# Tuning a minibinder against glutamine--fructose-6-phosphate aminotransferase

The target is glutamine--fructose-6-phosphate aminotransferase [isomerizing] from Acidobacteriota, possibly a single domain of it.

Target sequence: MEETKKQPARWINGIEPTTELLAMNGIEILEYECREQPERLRELVRAYSSDSAIREELRRFRVLAAGKGPVLFIGMGGSFCSSISASILLQTHGRPSFSIDAGEWLHYGMRAWDDAALSVLLTTSGESAELVELFRKGEERSLGLICNNEASTCWSLAQNKLPILAGPEYGNATKTYTNSTAASIILASEMVGVRWRDEAERVIESYAADLQRVFSMRGELEAFCRGAANTEIVGRGAAYGGAIMSALCIREMSGFRVAPHTGAGFKHGPNLDVDESHVAIIFALGRAADLGIKLAQECNRRGGKVVLVSNEELDGGASMFPVRIGAVPEPWEGITSLLVPQALTLGMVEKTGCRLPPRFRYGVMEQ

Starting binder: MKKEKERKLLKKLYKKIRNFFVRLLMKLDKDGEDNNDFKNSEEFEKLAEIFDEFQRFFRKLLRKLKKDEK

The two are predicted to dock like this:
């Protein structure tokens, strides 16, 4: 029996890739899309600063968030991770706000949903079944959308919507994660009256420089982590969002299993796994710096290796690989924390092969 | 049947009132670009509270009517 699936699917975001992109393998696409991140962030910041339609949407979201109820950010996978920066920003300014798994909310959150002031739904493709259903079930609520696909089902359902502006993404979530995180930070800043434009520009400049330097270390990062039987990523606050996203990236691209934890969560059981076969990637950033460094030292005392990401130049050794990245305001740590894991992922897949081929078209051919 | 028609009318009314509140709040809203302390007028804050209470009340009412239809 001959089975055919020759019906062409549509290009991602409706845009035909260049001949050069179509020739790239999964490793080349991963590096290309990671290196796009600074420029896509610059484009987002420019548009959110000056595009009159986007400015009007930001004002509308701000108005819909008015009142005393919490602001919810509801997403799946990378979009859940990207919202943590925004919820932390609101919390630290006294506004109740929560990042919520969309599947969990759909099944368990319906009664509590009446108390929300604004619910911001996040989805890259705009086609996640859980998000589509939440838009349909929540029609009487104040809903907003952050999405990378203006031709999507969620985009057509949403009356209030903001574009991620990352362009088509053919690999795992990199630039769509970072742009979604930045969009949500900007939105949260608008809600609490925090100036964000000059801050974002400074963050992006520091981030772009760090990307170049950190990505040059990918061979050494891979060599340091090679042979680990157990690997954990530990982050706090917005960097916990980065930890989850990083674990997904490593797993999707390399197949290597990495468990993400909060700092306190790691110490409530997973820390018992630390031995000579263990590598911990620890984000010791901002207010979490001292706690992260202390945890790294504890892991070393148990015989484990640590990749220690911090804002300071620290001494390394056989069991400690320090990487300095620039200090940024805490919500932006959700973006900058990803640099070392992205570099490690590149080093790993260059050594052992890339599990995820590029996807230039949507997958379903029929029906 | 009567309750489904009643719910549809209430949803339509809710949407119109919500849009009216949104328009009023947009007129009172200070541009966040120029707002260094995120402080809006007392008029904005009072209207925002009323809007929040209205939305919460209406959502609960609509949910209760749907539940009674079962």

Every structure and outcome here is a model's prediction, untested by experiment.

## Around the target's Arg141 and Val63

How do p.Arg18Lys in the binder's first helix and p.Arg59Gly in its second affect recognition of the target?

Prediction: Recognition improves. Binder Lys18 hydrogen-bonds to target Ser142, whereas the arginine bonded to the backbone of Arg141. Gly59 gives up contacts with target Asp114, Ala116 and Arg141, and binder Arg63 settles against Arg141. Less crowding of positive charge may help, though neither mutation is tested alone. This candidate becomes the running best.

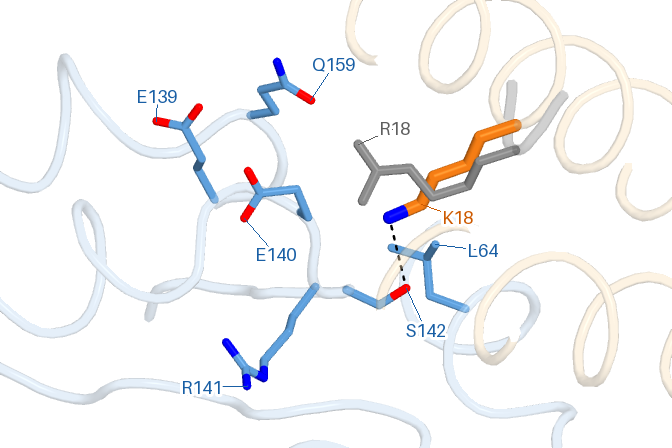
The p.Arg18Lys site near target Glu140, Arg141 and Ser142, with the old side chain gray, the new one orange and target residues blue. These views use one predicted model apiece and draw its polar contacts as dashes; the text follows the consensus of the predictions, so the two can differ.

Are p.Met26Val and p.Asp34Leu in the first helix, with p.Phe38Tyr in the connecting loop, likely to harm binding?

Prediction: Yes, likely harmful. Binder Met26 lies across target Glu56, Arg59, Arg60 and Val63, while the shorter valine reaches only Arg59 and Val63. Tyr38 loosens the loop's contact with target Gly193, and position 34 stays unengaged. Lost packing plausibly explains the drop.

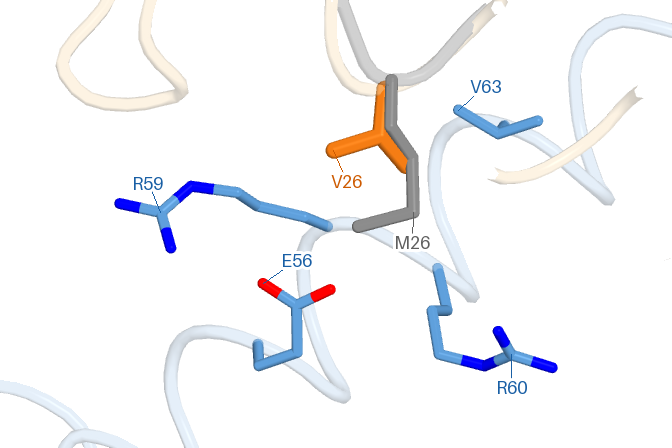
The p.Met26Val site beside target Glu56, Arg59, Arg60 and Val63.

## The edges of the interface

Do p.Lys8Arg in the first helix and p.Asn36Gly in the loop improve complementarity with the target?

Prediction: No, binding is essentially unchanged. Binder position 8 has no lasting contact either way. Gly36 only grazes target Arg195, where asparagine rested, while binder Phe38 picks up target Val194. These small changes may offset each other, and neither mutation is kept.

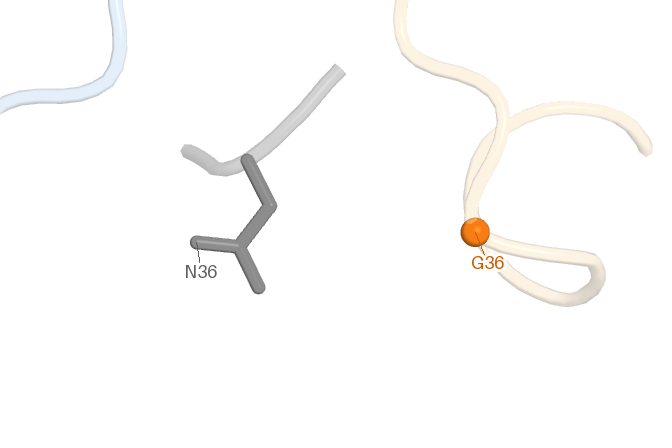
The p.Asn36Gly site, with the old binder laid onto the new pose and no target residue close enough to draw.

What does p.Lys67Glu, near the end of the second helix, do to recognition?

Prediction: Recognition looks about the same. Binder Lys67 sits near the like charge of target Arg111. Glutamate removes that pairing but forms no steady contact, suggesting that the repulsion costs little. The running best keeps its lysine.

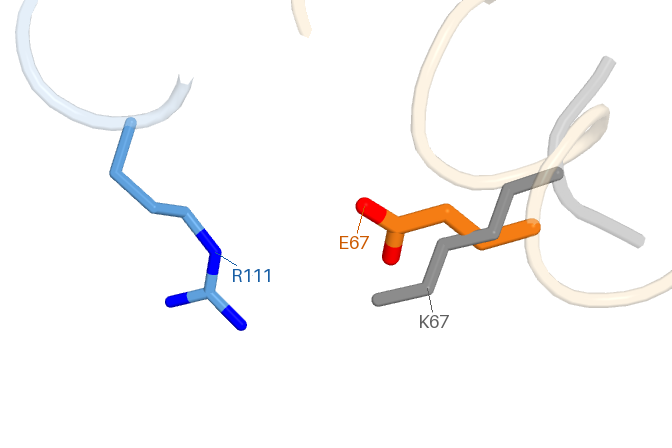
The p.Lys67Glu site near target Arg111.

## The target's Arg59 to Lys68 stretch

Are p.Met26Asn and p.Asn35Ala in the first helix, with p.Phe44Ser in the second, likely to hurt binding?

Prediction: Yes, likely very harmful. The candidate has no reliable docked position, so its contacts cannot be read. In the running best, binder Met26 covers the patch around target Val63, Phe44 rests on target Ala66, and Asn35 has no steady partner. Replacing two hydrophobic groups with small polar ones probably weakens the interface, the fold or both.

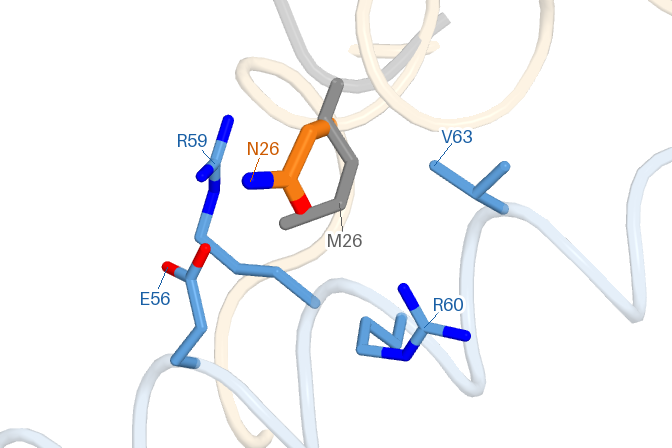
The p.Met26Asn variant laid onto the earlier design's pose, beside target Glu56, Arg59, Arg60 and Val63.

Do p.Asp52Arg and p.Gln55Leu, both in the second helix, improve the fit?

Prediction: No, binding worsens. Binder position 52 trades target Gly67 for Ala117, and leucine cannot make the hydrogen bond that Gln55 offers target Ser142. Binder Lys18 also leaves Ser142 for the Arg141 backbone. Losing both bonds to the serine may be costly, as may a positive charge near target Lys68.

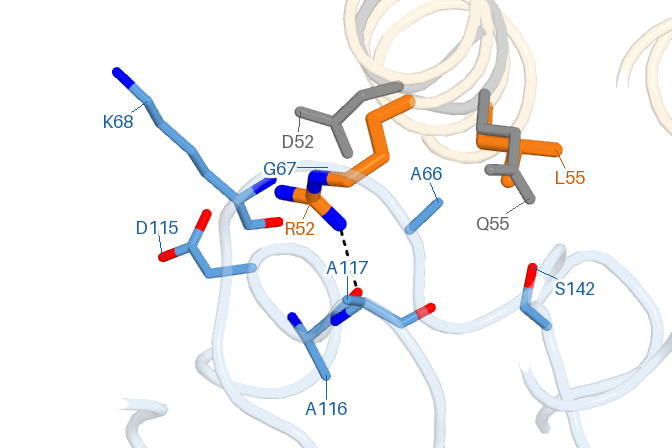
The p.Asp52Arg and p.Gln55Leu sites near target Gly67, Lys68, Ala117 and Ser142.

How is recognition affected by p.Lys15Arg and p.Asp34Glu in the first helix, together with p.Ala48Met in the second?

Prediction: Recognition improves. Binder Ala48 hardly reaches target Ala66, but methionine lies against both Ala66 and Gly67. Arg15 brushes target Glu139, and position 34 remains free. The pose also shifts: binder Asp29 meets target Val63, Glu33 pairs with target Arg62, and Phe51 meets target Leu64, while Met26 and Phe38 lose some contacts. Fuller hydrophobic coverage is a plausible cause, though no mutation is isolated. All three enter the running best.

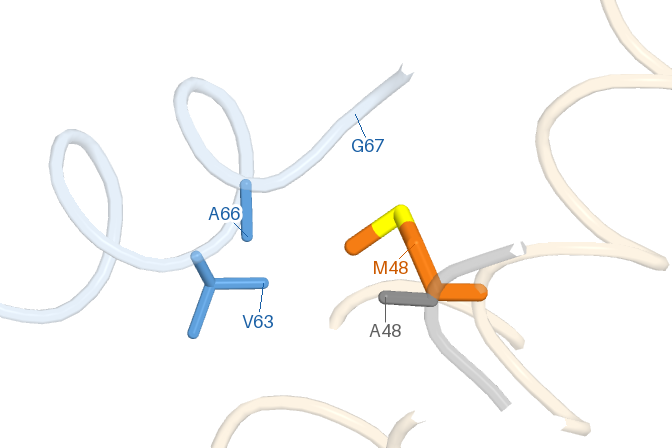
The p.Ala48Met site beside target Val63, Ala66 and Gly67.

Is combining p.Met26Glu (first helix), p.Phe38Met (loop) and p.Phe51Met (second helix) likely to be harmful?

Prediction: Yes, binding likely weakens. Binder Glu26 gains a salt bridge to target Arg60 but loses methionine's contact with Val63. Met51 only skims target Leu64, and position 38 loses its faint touch on target Arg195. The new charge pair apparently cannot repay the lost hydrophobic packing.

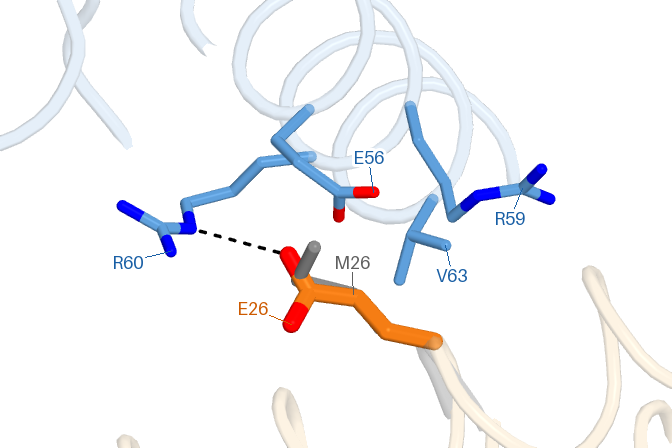
The p.Met26Glu site beside target Glu56, Arg59, Arg60 and Val63.

## The target's Glu139 to Ser142 loop

Do p.Lys18Ala (first helix), p.Glu49Ala (second helix) and p.Lys70Gln (C-terminus) improve complementarity?

Prediction: No, binding worsens. Binder Lys18 hydrogen-bonds to target Ser142 and the Arg141 backbone, and alanine can do neither. Positions 49 and 70 have no steady contacts before or after, making Lys18 the leading suspect. Farther away, binder Lys30 and Glu33 also let go of target Arg59, and Glu33 of Arg62.

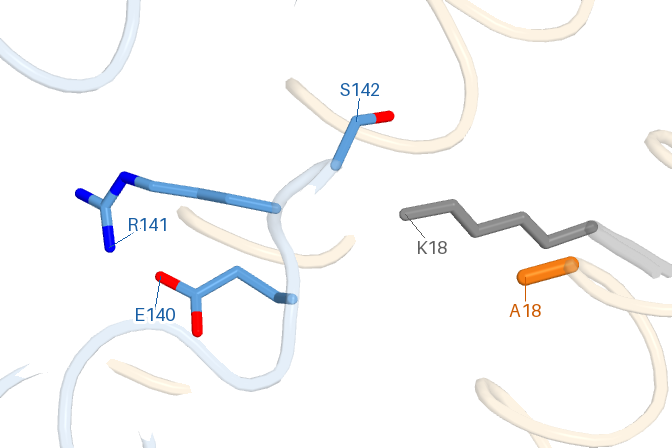
The p.Lys18Ala site beside target Glu140, Arg141 and Ser142.

What effect do p.Arg15Tyr in the first helix and p.Arg63His in the second have on recognition?

Prediction: Recognition suffers badly. Binder Tyr15 adds contacts, bonding to the backbone of target Glu139 and leaning on Gln159. His63 hydrogen-bonds to target Glu140, but gives up arginine's salt bridge to Asp114 and its packing against Arg141. The shorter, mostly neutral histidine seems the likelier cause, although tyrosine cannot be cleared.

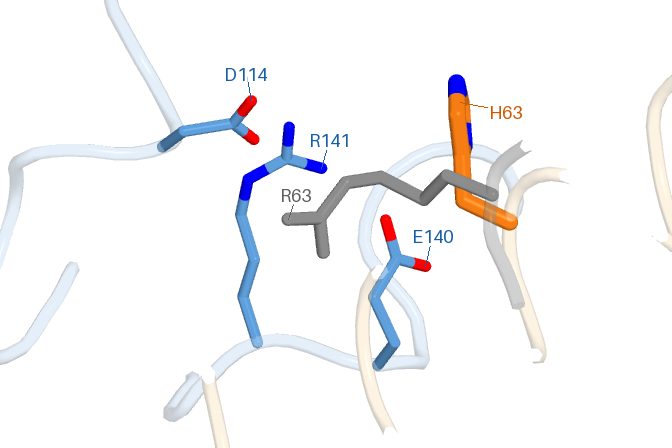
The p.Arg63His site near target Asp114, Glu140 and Arg141.

## The target's Arg59 and Arg62

Are p.Lys30Ala and p.Glu33Asp, late in the first helix, likely to damage binding?

Prediction: Yes, likely severely. Binder Lys30 lies along target Arg59, and Glu33 forms salt bridges to target Arg59 and Arg62. Neither replacement holds a steady contact, and binder Met26 also stops packing against Arg59. Aspartate keeps the charge but is one carbon shorter, so reach appears to matter.

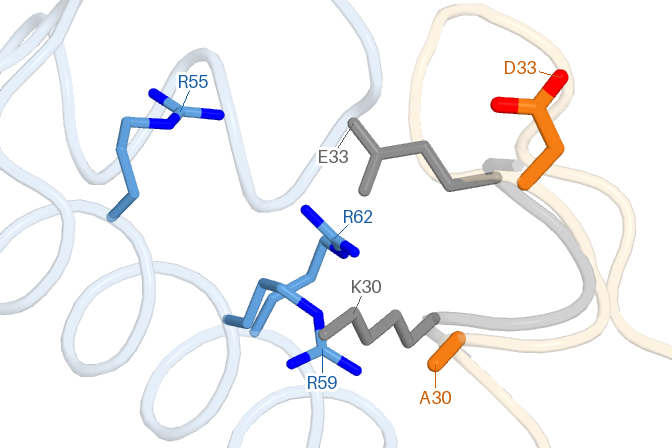
The p.Lys30Ala and p.Glu33Asp sites near target Arg55, Arg59 and Arg62.

Does p.Lys30His alone, in the same helix, improve the fit?

Prediction: No, binding worsens. Binder His30 leaves target Arg59 and just grazes Arg62, while binder Glu33 swaps its bridge to Arg59 for one to Arg55. Lysine's long, flexible chain may help hold Arg59 in place, which would fit the alanine result too.

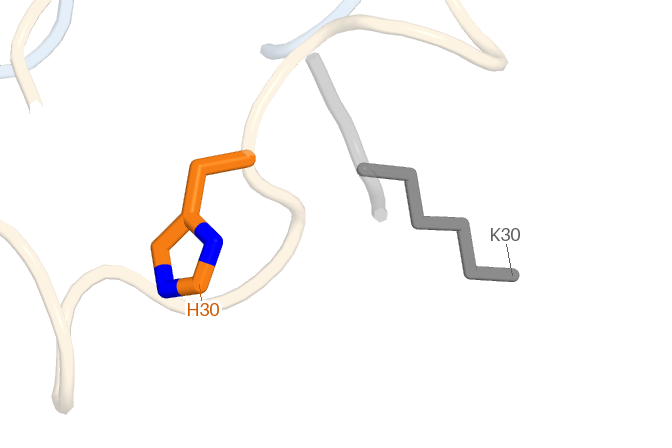
The p.Lys30His site, with the old binder laid onto the new pose and no target residue close enough to draw.

## The target's acidic pair, Glu139 and Glu140

How do p.Leu62Glu and p.Arg63His, neighbours in the second helix, affect recognition?

Prediction: Recognition suffers greatly. No dependable pose emerges. Binder Leu62 normally rests on target Glu140, so glutamate there would probably bring like charges together, while His63 presumably forfeits the bridge to target Asp114 again. Both His63 candidates fare very poorly, but each carries another mutation.

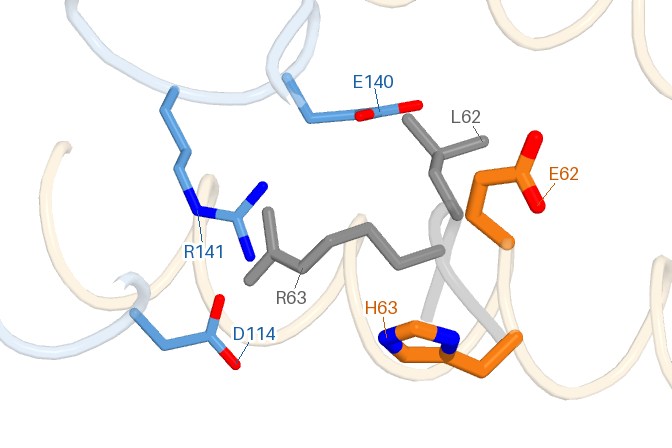
The p.Leu62Glu and p.Arg63His sites near target Asp114, Glu140 and Arg141.

Is p.Lys11Leu, in the first helix, likely to harm binding?

Prediction: No, likely beneficial. Binder Lys11 forms a salt bridge to target Glu139, whereas leucine nestles against both Glu139 and Glu140. Binder Arg15 now lies against Glu139 and bonds to its backbone. Exposed salt bridges often contribute little, and covering the glutamates' carbon stems may be worth more. The mutation joins the running best.

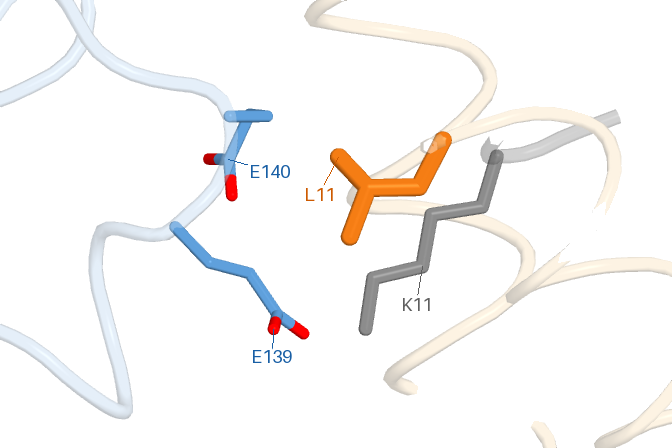
The p.Lys11Leu site beside target Glu139 and Glu140.

Do p.Arg7Tyr and p.Lys8Arg in the first helix, with p.Asp52Asn in the second, improve complementarity?

Prediction: No, binding stays about level. Binder Tyr7 replaces a salt bridge to target Glu139 with a hydrogen bond, while the previously idle position 8 supplies a new bridge. Asn52 bonds to the backbone of target Lys68, where aspartate rested against Gly67 and Lys68. The exchanges seem to balance, and none is kept.

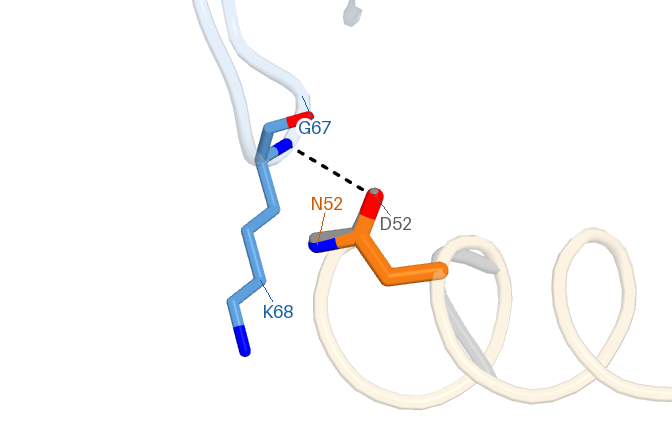
The p.Asp52Asn site beside target Gly67 and Lys68.

## What the target wants

The best design carries p.Lys11Leu, p.Lys15Arg, p.Arg18Lys, p.Asp34Glu, p.Ala48Met and p.Arg59Gly. It is predicted to bind far better than the starting binder, with a confidently modelled interface.

Final binder: MKKEKERKLLLKLYRKIKNFFVRLLMKLDKDGEENNDFKNSEEFEKLMEIFDEFQRFFGKLLRKLKKDEK

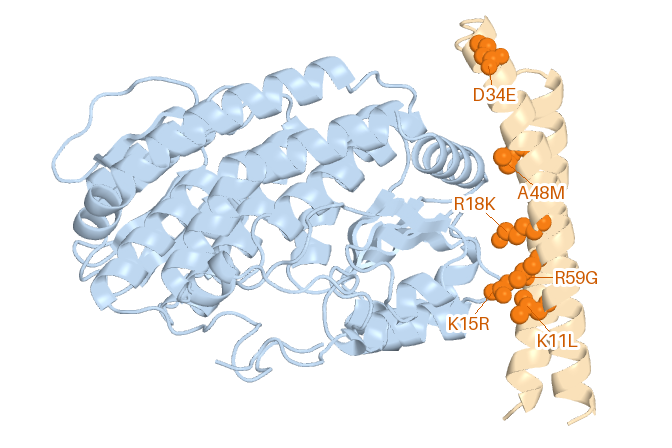
The whole final complex, with the target pale blue, the binder pale orange and side chains that differ from the start as orange spheres.

The predictions favor substantial hydrophobic side chains over the target's Val63 to Gly67 patch, supplied by binder Met26, Phe44, Met48 and Phe51. Beside it, target Arg59 and Arg62 suit acidic partners, binder Asp29 and the longer Glu33, supported by Lys30.

At the target's Glu139 to Ser142 loop, they favor both packing and hydrogen bonds: binder Leu11 and Leu62 against the glutamates, Tyr14 and Arg15 bonding to the backbone, and Lys18 and Gln55 bonding to Ser142. Binder Arg63 supplies a long, positive side chain for target Asp114 and Glu140.

The predictions argue against shortening binder positions 30 and 33, placing small or polar residues at 26, stripping hydrogen bonds from Ser142, or introducing Glu62 or His63, though most of that evidence comes from combined mutations. An extra charge pair is no guarantee of better predicted binding, and the one gain traced to a single mutation trades a salt bridge for closer packing.